Designing a minibinder for ribosome hibernation promoting factor

Our target is the ribosome hibernation promoting factor from Planctomycetota.

Here is its sequence: MRIDVVGLKFELTDAIREYAESKSEKLTRYFDRTQMITIRLSERTKRAGEFDVEIVTDVEKHENFVSTASGDDLYLTIDSAVNKMSRQLTDFKEKLKLSSHHPDAPR

And here is the starting minibinder: DEEVERLAEELIKSNPSKLDVMLSVHPRAESLSPEKQEEIRKLKKKAYLAGKRGDEAGFRKYLYQIVEILLQ

This is the structural model for those sequences.
Amino acid sequence: MRIDVVGLKFELTDAIREYAESKSEKLTRYFDRTQMITIRLSERTKRAGEFDVEIVTDVEKHENFVSTASGDDLYLTIDSAVNKMSRQLTDFKEKLKLSSHHPDAPR
Amino acid sequence: DEEVERLAEELIKSNPSKLDVMLSVHPRAESLSPEKQEEIRKLKKKAYLAGKRGDEAGFRKYLYQIVEILLQ
Repeated sequence: MRIDVVGLKFELTDAIREYAESKSEKLTRYFDRTQMITIRLSERTKRAGEFDVEIVTDVEKHENFVSTASGDDLYLTIDSAVNKMSRQLTDFKEKLKLSSHHPDAPR
Repeated sequence: DEEVERLAEELIKSNPSKLDVMLSVHPRAESLSPEKQEEIRKLKKKAYLAGKRGDEAGFRKYLYQIVEILLQ
């Protein structure tokens, strides 16, 4: 399992990388099929001081999950994107539990 | 206040960019009330934008205001 932080035309300092990595570490514990997490950080070119964060989580035997957040505080925006991803992974895990009790419908 | 100036200048010296200065405020504000955290968030934006346009005096003014709140 790996966490990769990428800045798109963005000053990615060690402090920023470490914050994003630390906040995302728990995502690997929520769902044991998580294989890789990529966190993309960018600042809007036309609106300085506004940031976008995208998280892509690679999950075994499933399409990647994607969460996004925008805001004017990079760390709070990272927190928001991580929370959204956590909800997606938790919801998917719960759906797997429910489908194990539901017979497959022919389609 | 001399304590305000000392902390603000330390934050400037210890960080590699104005963005990192603003981000270093985050852990210091976590224990404050939501109202103070929101006030600090607005000031962080003003300080960052002042720095981006080259307004060094404006950047310091807003940073000092942030530090005043942190030290309350």

The structures and binding effects here are all model predictions, so experiments might tell a different story.

In round one, the binder takes L to M at position 19 and D to Y at position 20. The predicted interaction loses a great deal of strength against the starting design, our first parent. In that parent, L19 rests against the target's F10 and F51, and D20 hydrogen-bonds to the target's T13. The variant cannot be placed reliably on the target, so we cannot say what happens to either contact.

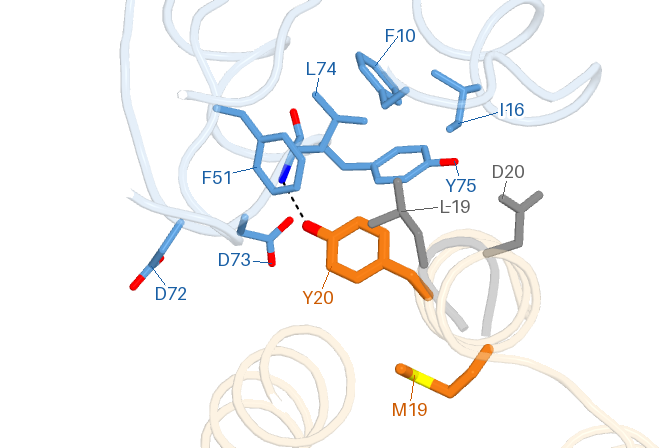
Binder replacements L to M at 19 and D to Y at 20 are shown near target F10, I16, F51 and Y75, with old side chains gray, new ones orange and target residues blue. Only one of the repeated predictions is pictured each time, with dashes for its possible hydrogen bonds; the text follows the consensus of the predictions, so the two can differ.

Round two pairs E to M at position 2 with D to Y at position 20. Modelled affinity probably sinks far below the parent's. The binder's E2 has no lasting contact to lose, and again no dependable arrangement emerges. Suspicion falls on the shared tyrosine, at least in this parent, though neither round tests it alone.

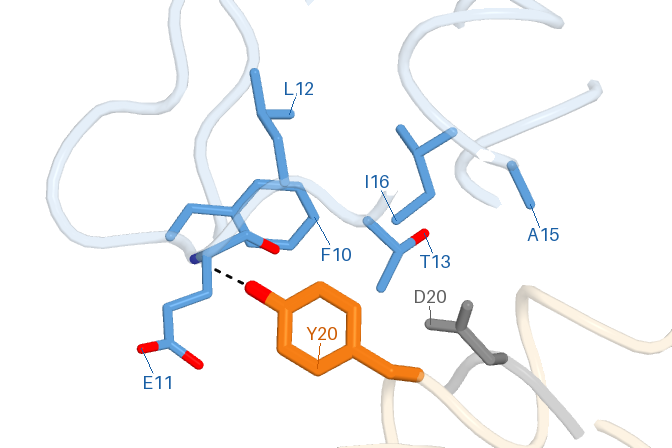
The binder's D to Y at 20 is shown with target F10, T13, A15 and I16.

Round three brings L to F at position 19 and K to Y at position 52. In silico, these should lower affinity sharply. Phenylalanine needs more room beside the target's F10 and F51, and tyrosine cannot reproduce the lysine's salt bridge to the target's E43. Either could matter, but the variant's placement is too uncertain to tell.

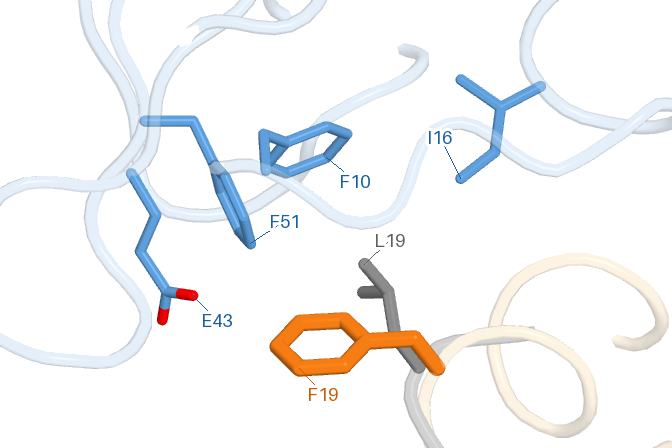
The binder's L to F at 19 is overlaid on the parent's pose, near target F10, I16, E43 and F51.

Round four makes S to A at position 24 and P to L at position 27. Against the parent, this variant wins on predicted affinity, and it becomes the new parent. Both positions lie in the binder's second helix. Position 24 stays out of the interface, while L27 reaches the target's Y19, which proline did not. The binder's L19 gains a backbone hydrogen bond to target Y75, and its L23 trades target I16 and L74 for A15. Alanine and leucine both favor helices, so a steadier helix may contribute alongside the new packing.

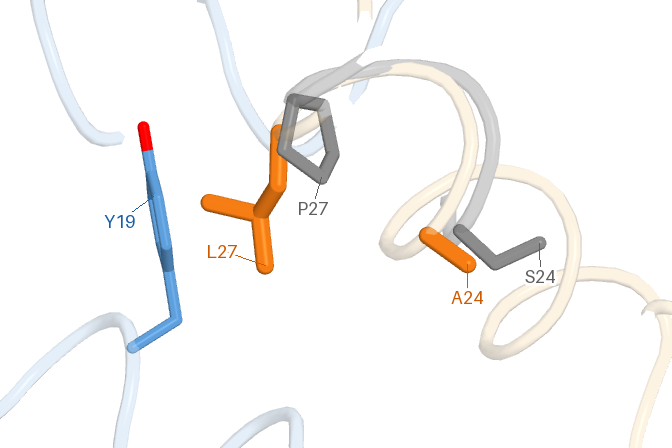
The binder's S to A at 24 and P to L at 27 are shown with target Y19.

Round five tries K to E at position 45 and L to Y at position 49, in the third helix. Once these are in the sequence, affinity is expected to be lower. A salt bridge to the target's D72 gives way to two neighboring negative charges, a plausible cost. The tyrosine also only grazes the target's A48, where leucine sat snugly.

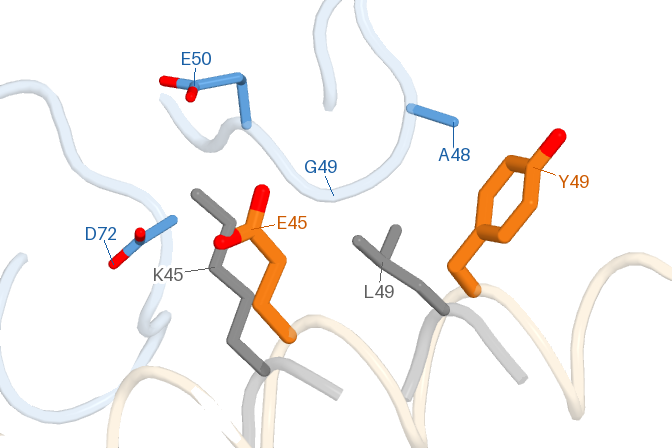
The binder's K to E at 45 and L to Y at 49 are shown with target A48, G49, E50 and D72.

Round six combines S to K at position 14 with L to M at position 19. The modelled interaction keeps roughly the parent's strength, and the parent stays. Position 14 holds no target residue before or after. Methionine gives up the target's F10 and F51 but leans on its Y75, perhaps an even exchange of hydrophobic contacts.

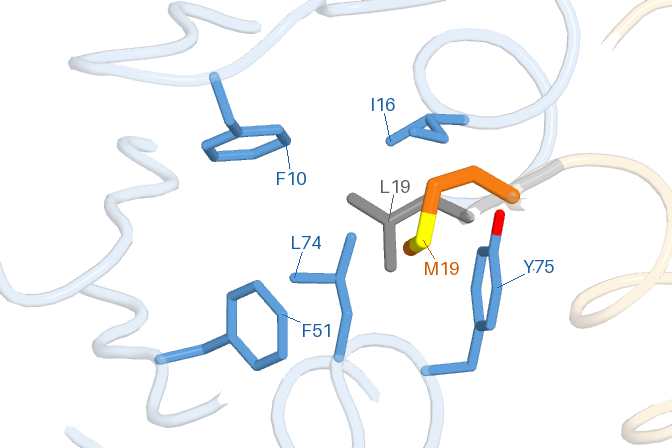
The binder's L to M at 19 is shown with target F10, I16, F51, L74 and Y75.

Round seven has D to S at position 1 and D to Y at position 20. Predicted affinity probably stays level with the parent's, so neither is kept. Position 1 makes no steady contact. Tyrosine leaves the target's T13 to lie against its D14 and A15 and hydrogen-bond to its E18. Meanwhile, the binder's L19 loses target F10 and L74, which may offset that gain.

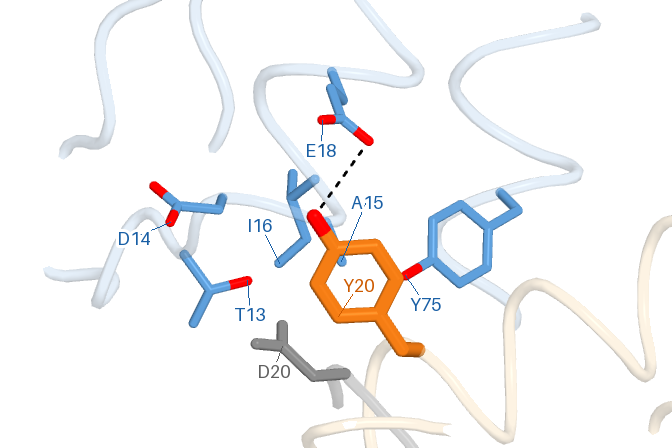
The binder's D to Y at 20 is shown with target T13, D14, A15 and E18.

Round eight introduces L to R at position 23 and L to I at position 27. In silico, the pair should lower affinity. Arginine keeps the leucine's contacts with target A15, Y19 and Y75 and adds a hydrogen bond to the A15 backbone, while isoleucine loses touch with Y19. The cost may lie in that lost packing, or in putting a charge against a largely hydrophobic patch.

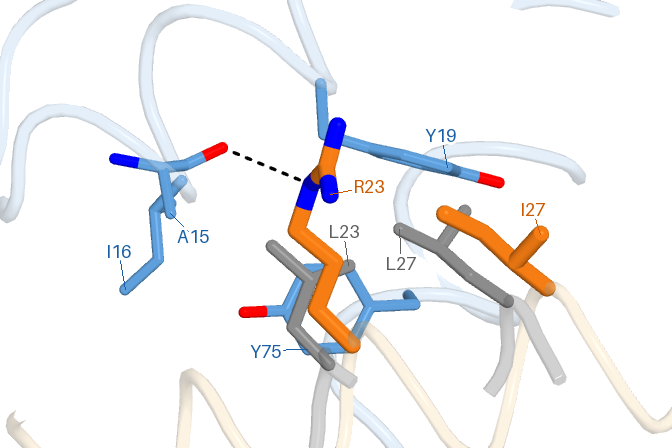
The binder's L to R at 23 and L to I at 27 are shown with target A15, I16, Y19 and Y75.

Round nine makes P to Y at position 16 and Y to W at position 48. Against the parent, the variant loses on computed affinity. Position 16, in a loop, only brushes the target either way. Tryptophan preserves the hydrogen bond to target E43 and the packing against F51, but loses G49, so the larger ring may fit less well.

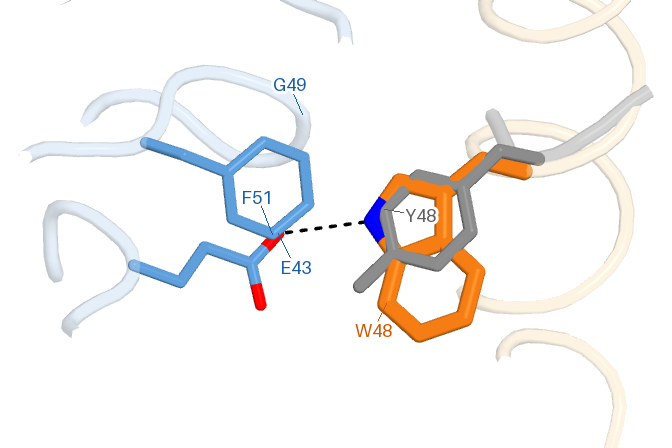
The binder's Y to W at 48 is shown with target E43, G49 and F51.

Round ten returns to L to M at position 19 and D to Y at position 20. With both in the sequence, affinity is predicted to be much higher, and this becomes the parent. The binder's M19 settles against target I16 and Y75, leaving F10, F51 and L74. Its Y20 exchanges target T13 for the helical residues D14, A15 and E18, hydrogen-bonding to E18.

Notice that each replacement only tied in rounds six and seven, with other partners. Perhaps flexible methionine lets the tyrosine sit well. The same pair fared badly in round one, so its benefit appears to depend on the intervening changes at binder positions 24 and 27.

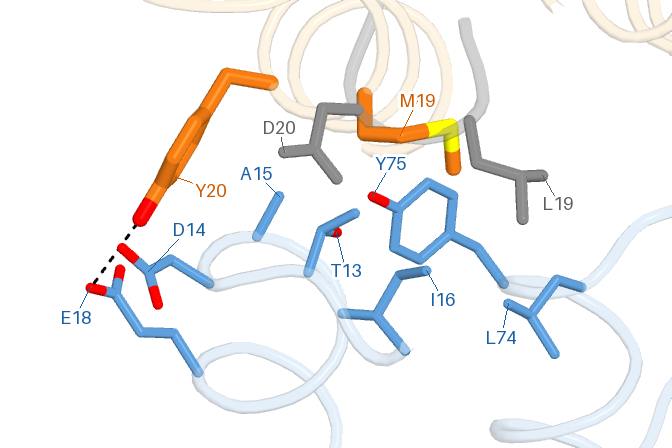
The binder's L to M at 19 and D to Y at 20 are shown with target D14, A15, I16, E18 and Y75.

Round eleven takes D to S at position 1 and E to R at position 39. The predicted interaction gains strength over the parent, and both are carried forward. Neither position contacts the target steadily, so contacts do not explain this. One possibility is that a less negative binder better suits this acidic site.

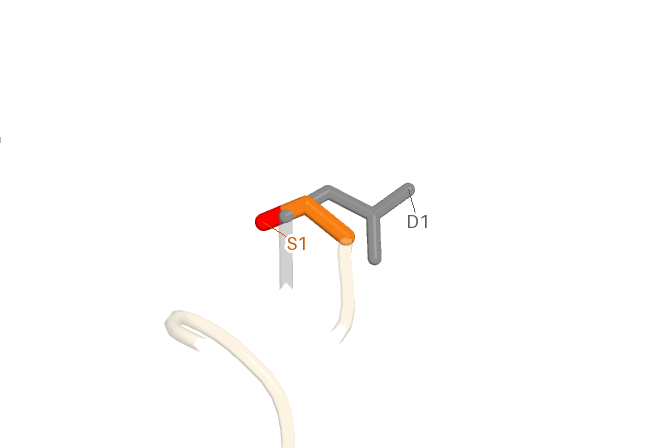
The binder's D to S at 1 is shown, with no target residue near enough to draw.

Round twelve tests E to P at position 30 and L to H at position 49. Modelled affinity probably falls below the parent's. Proline removes a negative charge near the target's D79, but could distort the helix. Histidine still meets the target's A48, though it is more polar than leucine. The binder's K45 also loses a salt bridge to target E50.

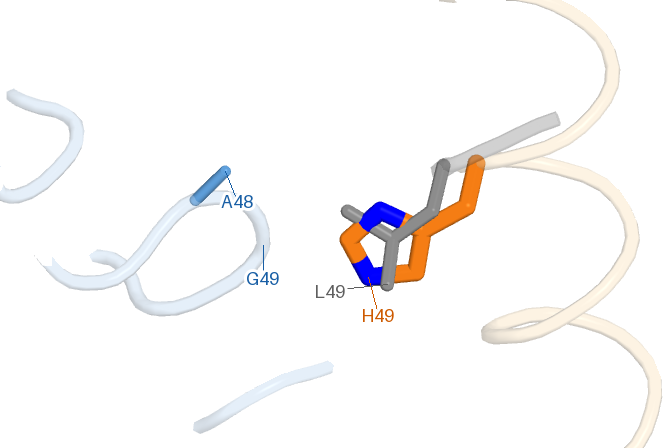
The binder's L to H at 49 is shown with target A48 and G49.

Round thirteen pairs E to N at position 30 with R to E at position 41. In silico, these should lower affinity greatly. No trustworthy bound arrangement emerges. In the parent, R41 forms a salt bridge with target D72 and lies against D73 and L76. Reversing its charge beside two aspartates seems the likelier cause, though the asparagine is not tested separately.

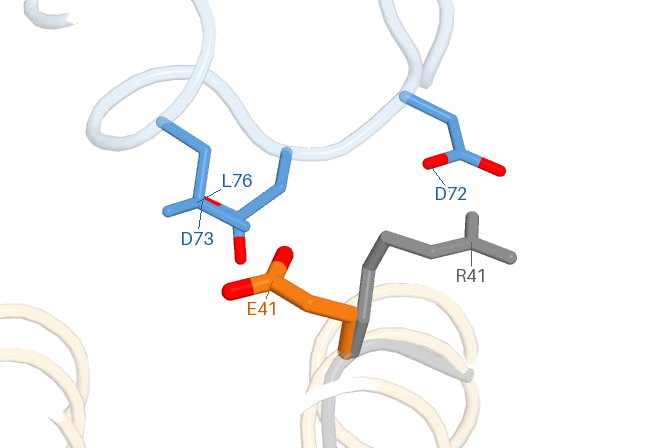
The binder's R to E at 41 is overlaid on the parent's pose, near target D72, D73 and L76.

Round fourteen makes K to E at position 13 and Y to D at position 20. Against the parent, this variant loses on predicted affinity. Binder position 13 has no lasting contact either way. The short aspartate only skims target T13 and A15, giving up the tyrosine's packing and its hydrogen bond to E18, which may explain the drop.

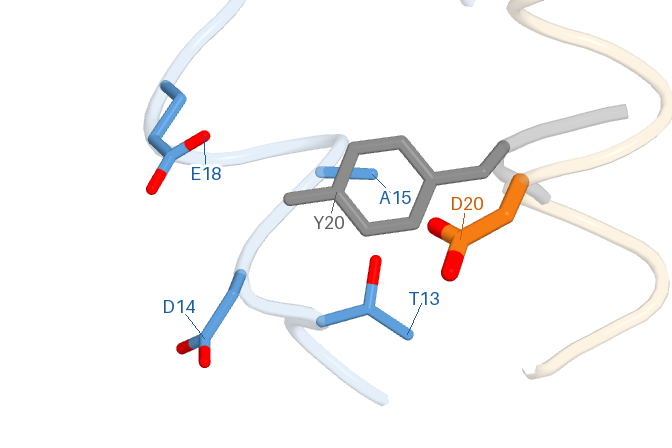
The binder's Y to D at 20 is shown with target T13, D14, A15 and E18.

Round fifteen brings L to V at position 23 and Y to F at position 48. Once these are in place, affinity is expected to be far lower. Valine still touches target Y19 and Y75. Phenylalanine keeps target G49 and F51 but has no hydroxyl to bond with E43, and the bridge from binder K45 to target E50 disappears. The missing hydroxyl is a natural suspect, although valine's smaller size and weaker helix preference could contribute.

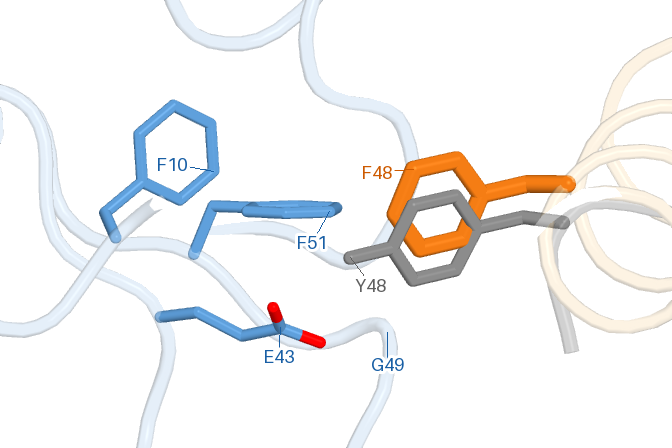
The binder's Y to F at 48 is shown with target F10, E43, G49 and F51.

Round sixteen combines Y to D at position 20 with E to R at position 38. The modelled interaction loses much of the parent's strength. Aspartate hydrogen-bonds to target T13, but the tyrosine's contacts with D14, A15 and E18 are gone, again suggesting that the ring matters. Position 38 stays off the target, and the contacts do not clearly explain why this drop exceeds round fourteen's.

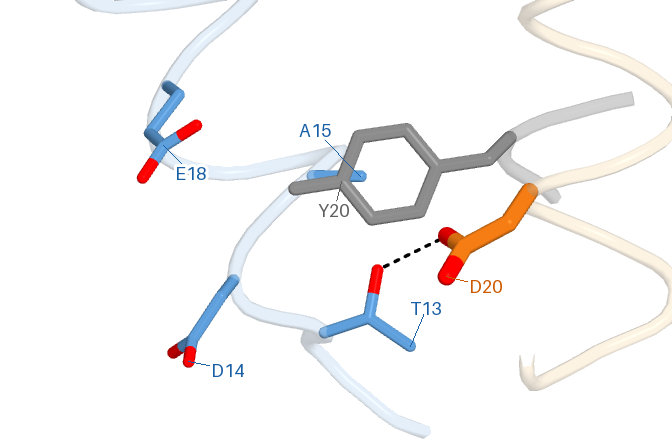
The binder's Y to D at 20 appears beside target T13, D14, A15 and E18.

The best design is therefore the one from round eleven, predicted to bind far better than the start. It carries S1, M19, Y20, A24, L27 and R39.

Here is its sequence: SEEVERLAEELIKSNPSKMYVMLAVHLRAESLSPEKQERIRKLKKKAYLAGKRGDEAGFRKYLYQIVEILLQ

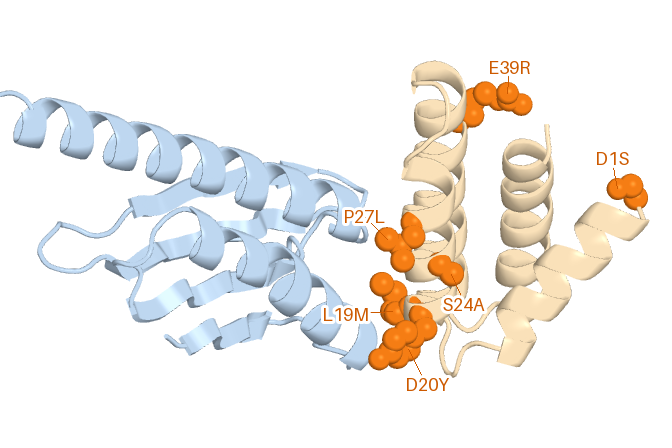
The whole final complex is shown with the target pale blue, the binder pale orange and side chains that differ from the start as orange spheres.

So what does this target want? On the binder's second helix, the predictions favor methionine at 19 against target I16 and Y75, together with tyrosine at 20 reaching target D14, A15 and E18, once the binder has A24 and L27. Leucine at 23 covers target Y19 and Y75. Histidine at 26, never varied, hydrogen-bonds to target Y19 and D79.

On the third helix, they favor positive side chains at 41, 44, 45 and 52, facing target D72, D73, E50 and E43, respectively. Tyrosine at 48 offers both a ring for target F51 and a hydroxyl for E43, and leucine at 49 covers target A48. The predictions argue against acids at binder positions 41 and 45, arginine or valine at 23, other rings at 48, tyrosine or histidine at 49, and a return to aspartate at 20. Since every round changes two residues, each of those cautions remains an inference.